Interviewer: We start with a minibinder against a bacterial DUF1272 domain-containing protein.

The target is MKVLLRSKITCSECGHQKEEEMPTNACQFFYYCESCGMLLRPKAGDCCVFCSYGSVPCPPVQQGSCAC

The starting design is SPPNEGLSLEEKIERFKAIMRENRRQLREVLGEPELSDEEIDEIIDEVIERVRRRAKKENFERLIDMLVDLAEENIPQALQAFRVIYLAVMKQ

Folding the sequences together gives this model.
Amino acid sequence: MKVLLRSKITCSECGHQKEEEMPTNACQFFYYCESCGMLLRPKAGDCCVFCSYGSVPCPPVQQGSCAC
Amino acid sequence: SPPNEGLSLEEKIERFKAIMRENRRQLREVLGEPELSDEEIDEIIDEVIERVRRRAKKENFERLIDMLVDLAEENIPQALQAFRVIYLAVMKQ
């Protein structure tokens, strides 16, 4: 199974979208929106910002891992 | 000291910067800049905050500072990671 490494993050505050390359072996807990300056954190129950705001879940989740 | 004082925005900024300066060694490592002097790290701390202040909507800047100071007081490793994310976004345009 091929792990996707790029995800399009949508800022929950302003809607700005940017494609980002995801870390493969770490959970990213913060994302800074360059458009409006919002610092995003994962939603309750999500392990990383890509799971909360991205078009593709983070690599650990894609591979069947629940933990970040 | 007053038990219920709210810190001003400027006081929160200075508190966050002070905590980052207390943790310069870890900050260098997190930023991937192990060769920078104490003065250079302090300049980066100041410049990152200044760039965010200029670029962010005022309400979002205030929220970001609130979050950073709270993290710095409760969880230094997370504060350093939050700073790194911001640093990469504003210094590596």
């Amino acid at each position: 199974m091929k792990v996707l490494l790029r995800s399009k993050i949508t800022c929950s505050e302003c809607g700005h979208q940017k494609e980002e390359e995801m870390p493969t072996n770490a959970c990213q807990f913060f994302y800074y929106c360059e458009s409006c300056g919002m610092l995003l954190r994962p939603k309750a129950g999500d392990c990383c910002v890509f799971c909360s705001y991205g078009s593709v879940p983070c690599p650990p989740v894609q591979q069947g891992s629940c933990a970040c | 000291s007053p038990p219920n004082e709210g810190l001003s925005l400027e006081e929160k900024i200075e508190r966050f910067k002070a905590i980052m300066r207390e943790n310069r060694r870890q900050l260098r490592e997190v930023l991937g800049e192990p060769e920078l002097s104490d003065e250079e790290i302090d300049e980066i701390i100041d410049e990152v905050i200044e760039r965010v202040r200029r670029r962010a909507k005022k309400e979002n800047f205030e929220r970001l500072i609130d979050m950073l100071v709270d993290l710095a007081e409760e969880n230094i490793p997370q504060a350093l990671q939050a700073f790194r994310v911001i640093y990469l976004a504003v210094m590596k345009q």

How does it sit?

Designer: The binder's third and fourth helices cover the target's hydrophobic F30, Y31, Y32 and L39, with V52 from the second helix also on Y32. Binder K57 and N60 hydrogen-bond to the backbone of target C36, and binder R63 forms a salt bridge with target E13. All structures and outcomes here are model predictions, plausible but untested by experiment. Each step is compared with the best design so far, the reference.

Interviewer: What about M67V/Q78V? Binder M67 rests on target L39 and R41, and Q78 on target F30.

Designer: The pair is predicted to be harmless, though no better, and is set aside. V67 only grazes target L39 and V78 keeps F30, so neither long side chain seems essential.

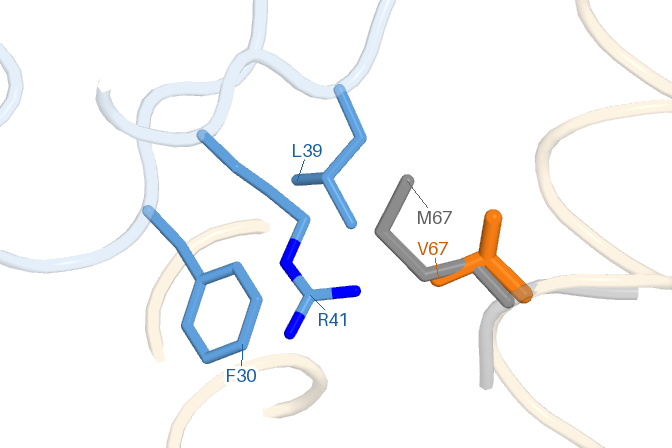
M67V near target F30, L39 and R41, with the old side chain gray, the new one orange and target residues blue. The close-ups each come from a single predicted structure, whose polar contacts are dashed; the discussion ignores those that don't recur across predictions.

Interviewer: And R63E/L64F? R63 pairs with target E13, while L64 lies against target Y32 and L39.

Designer: It scores far below the reference, with no reliable placement of the binder. Glutamate could repel target E13 and phenylalanine could crowd the interface, but their effects can't be separated.

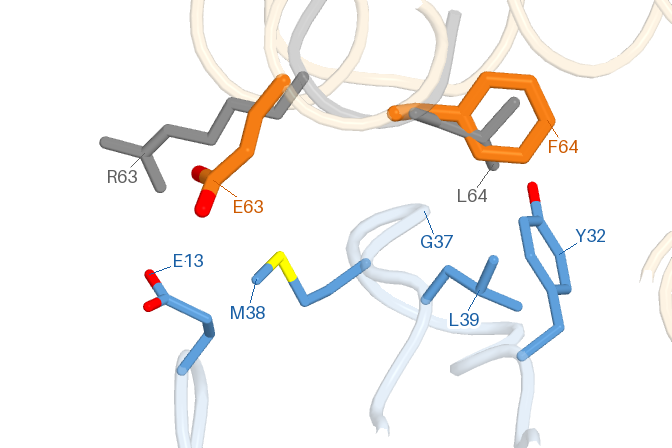
R63E/L64F near target E13, Y32 and L39.

Interviewer: Q78L/I86Y changes the fourth helix, where Q78 meets target F30 and I86 meets target Y32 and L39.

Designer: That is predicted to bind much more weakly. L78 adds target F29, and Y86 hydrogen-bonds to the backbone of target G37 and L39. However, binder N60 loses its hydrogen bond and L64 its packing, so the bulky tyrosine may displace its neighbors.

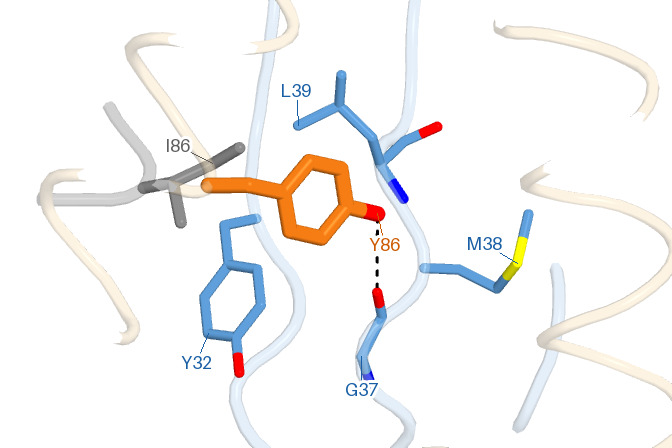
I86Y near target Y32, G37 and L39.

Interviewer: M67N puts a polar residue where methionine touches target L39 and R41. What happens?

Designer: It comes out level in the prediction and isn't kept. N67 just brushes target R41 and some contacts elsewhere loosen, yet the position again looks tolerant.

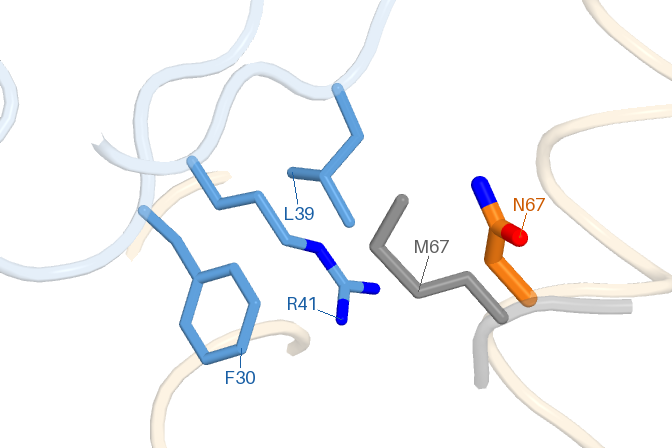
M67N near target F30, L39 and R41.

Interviewer: How does V85F fare? Binder V85 sits against target F30 and Y31.

Designer: The swap is expected to reduce affinity. F85 keeps target F30 but trades Y31 for Q28, suggesting that the ring doesn't fit where valine does.

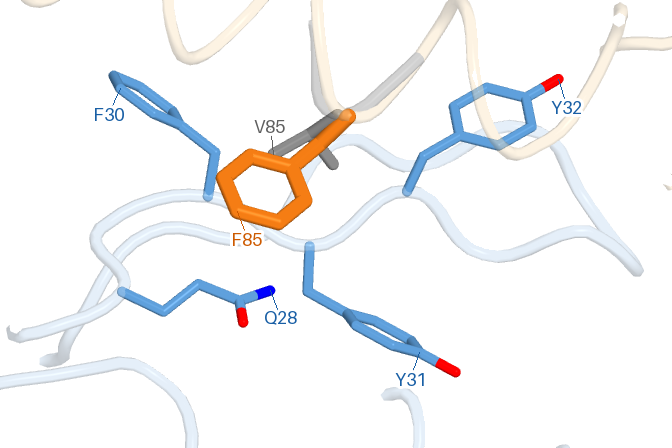
V85F near target Q28, F30 and Y31.

Interviewer: Take N60E/M67L. N60 bonds to the backbone of target C36, and M67 touches target L39 and R41.

Designer: It comes out far behind in the prediction. L67 retains target L39, but E60 lies beside the like-charged target E13, and both hydrogen bonds to C36 disappear. Since position 67 tolerates other swaps, I suspect the glutamate.

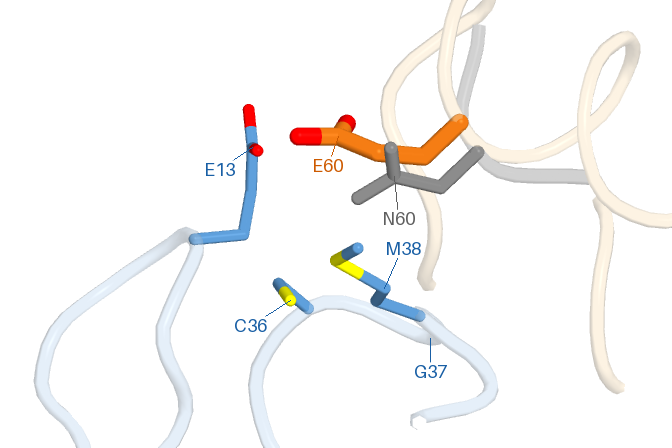
N60E near target E13, C36 and M38.

Interviewer: What of V85A/I86M, replacing the valine on target F30 and Y31 and the isoleucine on target Y32 and L39?

Designer: This scores below the reference. A85 holds only target F30, M86 hardly reaches Y32 and L39, and binder L64 and V90 leave Y32. The hydrophobic packing probably becomes too loose.

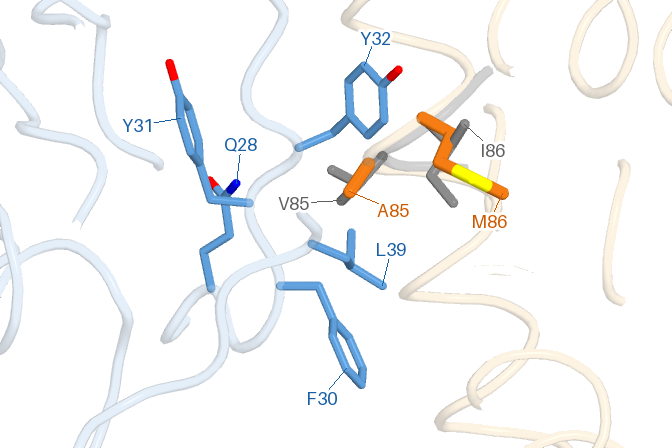
V85A/I86M near target F30, Y31, Y32 and L39.

Interviewer: L68K changes a third-helix leucine that just skims target L39.

Designer: It is predicted to be harmful. K68 makes no lasting target contact. Perhaps a charge is unwelcome beside this hydrophobic patch, or the leucine supports the binder's own fold.

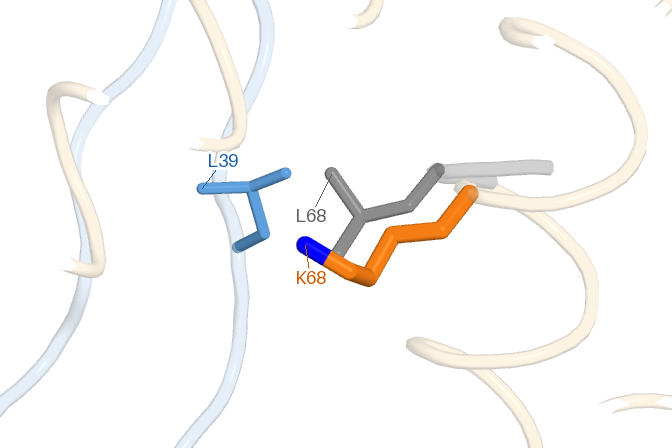
L68K near target L39.

Interviewer: And V85L, at the valine touching target F30 and Y31?

Designer: Leucine is predicted to bind more weakly. Like phenylalanine, it contacts target Q28 and F30 and loses Y31. Shape seems to matter here beyond hydrophobicity.

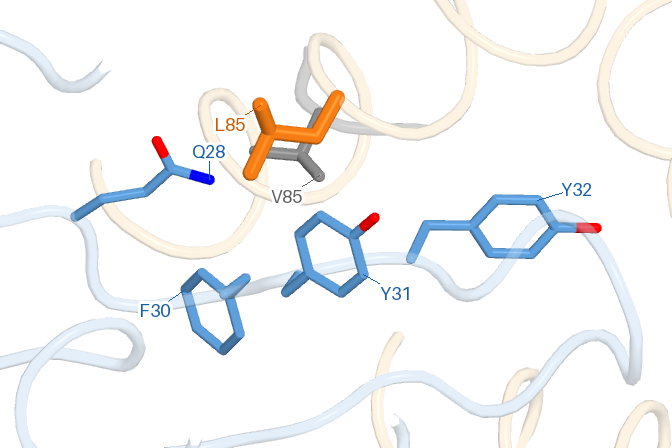
V85L near target Q28, F30 and Y31.

Interviewer: How about A56L/N60E? A56, in a binder loop, grazes target Y32, C36 and G37, and N60 bonds to C36.

Designer: The pair scores far below the reference, and the binder's placement is uncertain. A second failure with N60E fits repulsion from target E13, although the leucine may contribute.

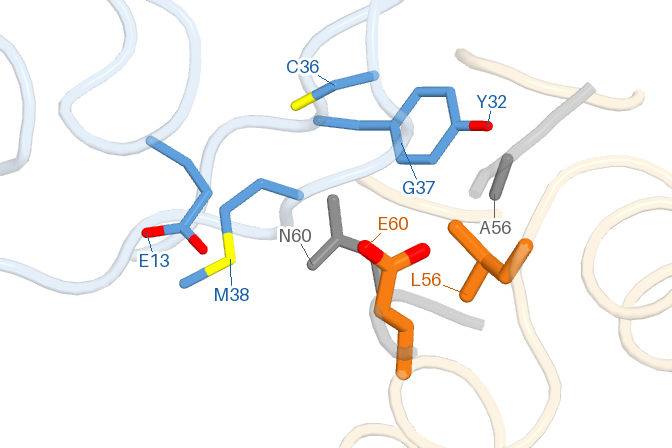
A56L/N60E near target E13, Y32, C36 and G37.

Interviewer: A89V enlarges a fourth-helix alanine resting on target Y32. What follows?

Designer: It is expected to enhance affinity and becomes the reference. V89 keeps target Y32 and also reaches E34, probably filling spare room with its added methyl groups. Binder V85 loses target Y31, so that contact alone can't explain the preference for valine at 85.

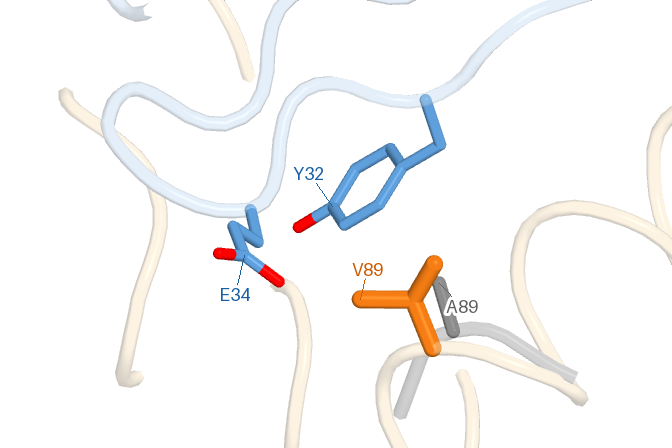
A89V near target Y32 and E34.

Interviewer: What does R63E/L64F do on this background? R63 now touches target M38 as well as E13, and L64 touches target L39.

Designer: Again it falls far behind in the prediction. Neither new residue stays in contact with the target, and binder Q81 gaining target F29 doesn't compensate. Repulsion and crowding remain plausible causes.

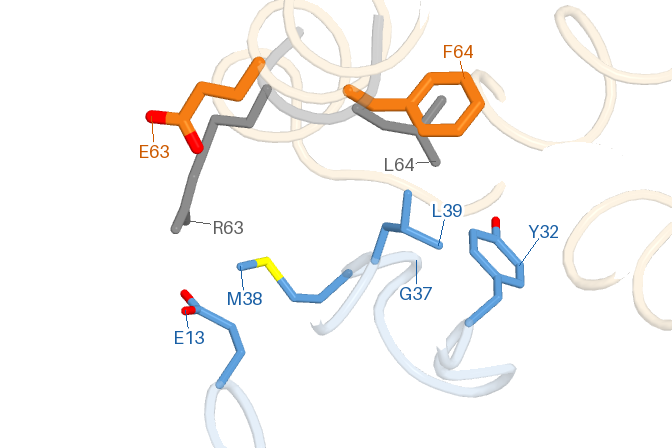
R63E/L64F near target E13, M38 and L39.

Interviewer: And A56K, at the loop alanine lightly touching target Y32, C36 and G37?

Designer: Predicted affinity is about unchanged, so the reference stays. K56 has no persistent target contact. Binder R55 takes up target Y32 and E34 while V52 leaves Y32, which may be an even trade.

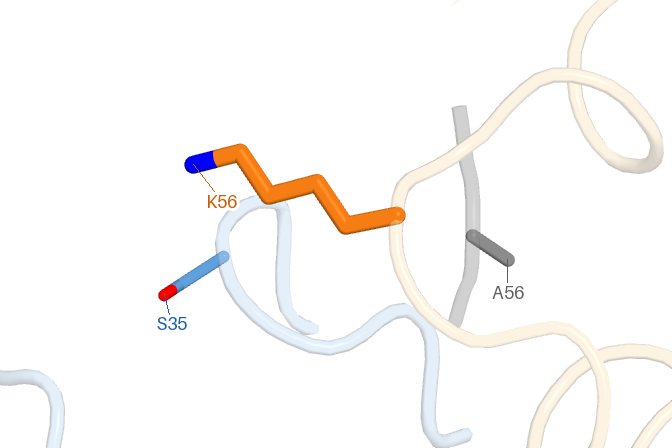
A56K near target S35, with the old binder laid onto the new pose.

Interviewer: Q78L/V85A alters two binder residues on target F30. How does it compare?

Designer: It scores below the reference. Both still touch target F30, but binder I86 loses target L39. Alanine may leave too little packing, though each swap has appeared in another losing pair.

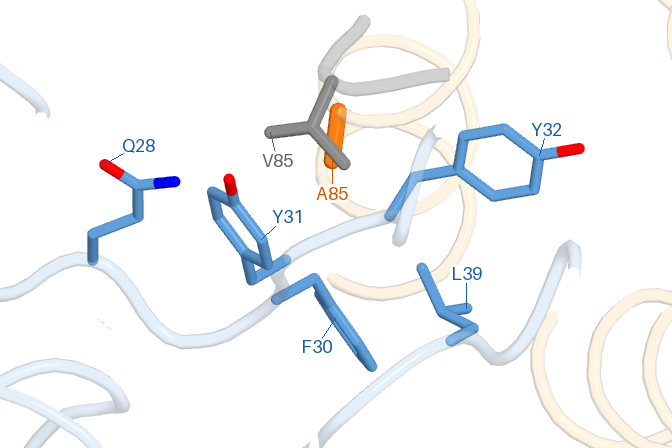
V85A near target F30, Y31 and L39.

Interviewer: Consider A56W/V85M. A56 skims target Y32, C36 and G37, and V85 leans on target F30.

Designer: This is predicted to be very harmful. M85 keeps target F30, while W56 spreads over target Y32 and E34 through G37, hydrogen-bonding to the S35 backbone. Binder V52 loses target Y32 and I86 loses L39, so the added bulk may disturb existing packing.

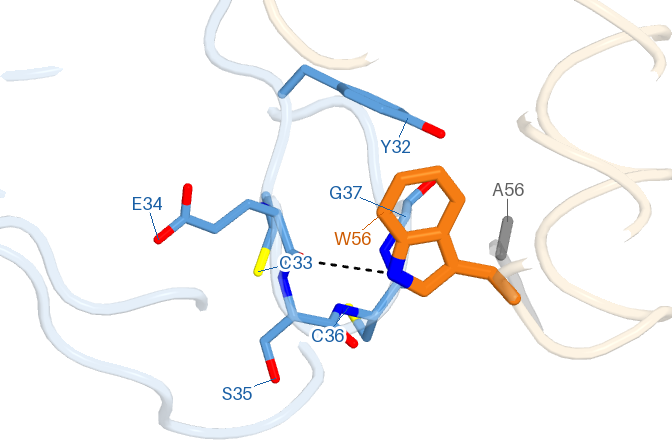
A56W near target Y32, E34, S35, C36 and G37.

Interviewer: What about A82M/I86V? A82 touches target F30, and I86 touches target Y32 and L39.

Designer: It scores about the same and isn't adopted. M82 reaches target F30 and L39 while V86 keeps only Y32, so one may cover for the other. Binder R63 loses its salt bridge, which suggests that bond is dispensable here.

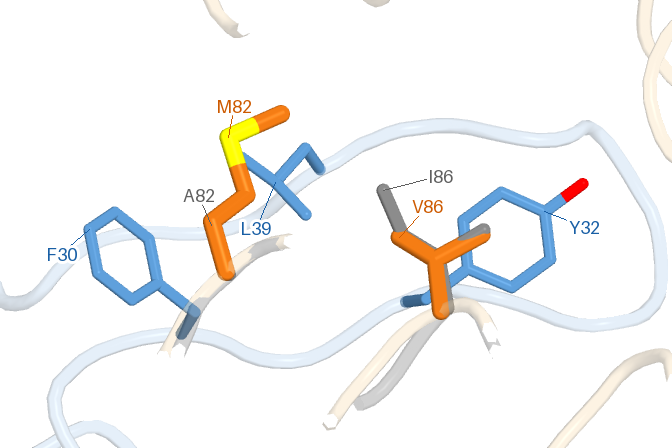
A82M/I86V near target F30, Y32 and L39.

Interviewer: And A82N/V85I, where both original residues lie against target F30?

Designer: The pair is expected to reduce affinity sharply, and no dependable pose emerges. A polar amide may suit that aromatic surface poorly, but isoleucine could also be responsible.

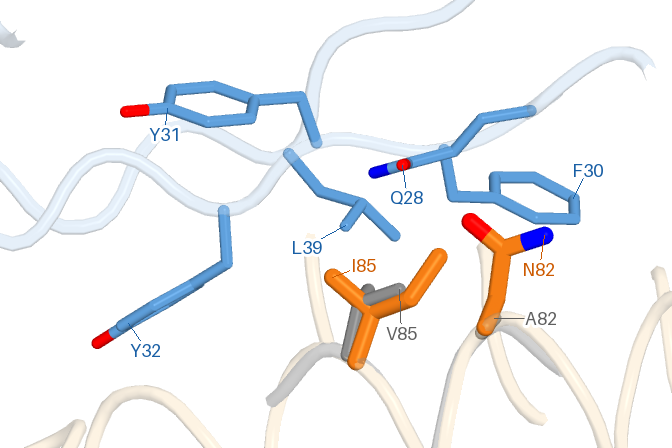
A82N/V85I near target F30, Y31 and L39, with the variant laid onto the earlier design's pose.

Interviewer: P3A/L36K changes two binder loop residues with no regular target contact. What happens?

Designer: It comes out ahead in the prediction, and both swaps enter the reference. Neither new residue settles against the target, so the contacts don't explain the gain.

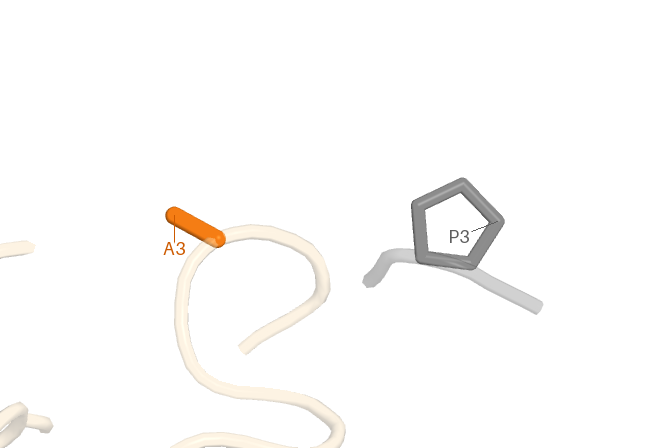
P3A, with the old binder laid onto the new pose and no target residue close enough to draw.

Interviewer: How does V52M/L64A fare? V52 touches target Y32, and L64 touches target Y32 and L39.

Designer: It is predicted to bind more tightly and becomes the reference. M52 keeps target Y32, A64 only brushes G37 and L39, and binder L68 now rests on L39 as V90 leaves Y32. A smaller residue at 64 may let the surfaces settle together, but neither swap appears alone.

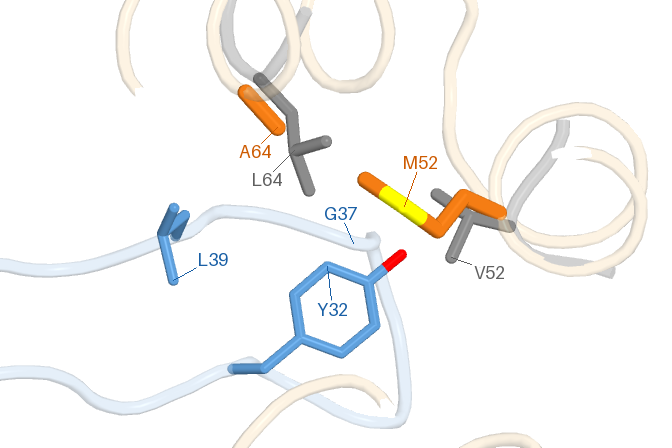
V52M/L64A near target Y32, G37 and L39.

Interviewer: Which design is best overall?

Designer: That one, carrying P3A/L36K/V52M/L64A/A89V. It scores far above the start, with a confidently predicted interface in which binder Q93 also hydrogen-bonds to target K18 and E34.

Its sequence is SPANEGLSLEEKIERFKAIMRENRRQLREVLGEPEKSDEEIDEIIDEVIERMRRRAKKENFERAIDMLVDLAEENIPQALQAFRVIYLVVMKQ

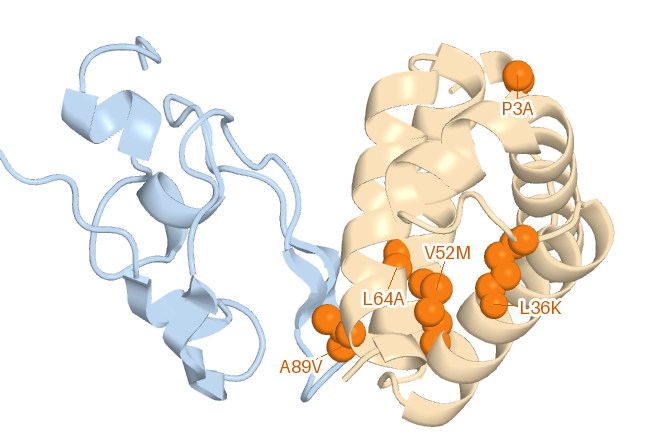
The final complex, with the target pale blue, the binder pale orange and side chains that differ from the start as orange spheres.

Interviewer: So what does this target want from a binder?

Designer: The predictions favor closely fitted hydrophobic packing over target F30, Y31, Y32 and L39. On the binder, that means valine at 85 and 89, isoleucine at 86, leucine at 68, a nonpolar residue at 82, and methionine at 52 paired with alanine at 64. Binder K57 and N60 hold the backbone of target C36, and R63 complements target E13, while position 67 is forgiving.

They disfavor lysine at 68 and larger residues at 85. Judging only from paired swaps, they also argue against acids at 60 or 63, large rings at 56, 64 or 86, and alanine at 85. New contacts seem to offer little when they cost the packing already in place.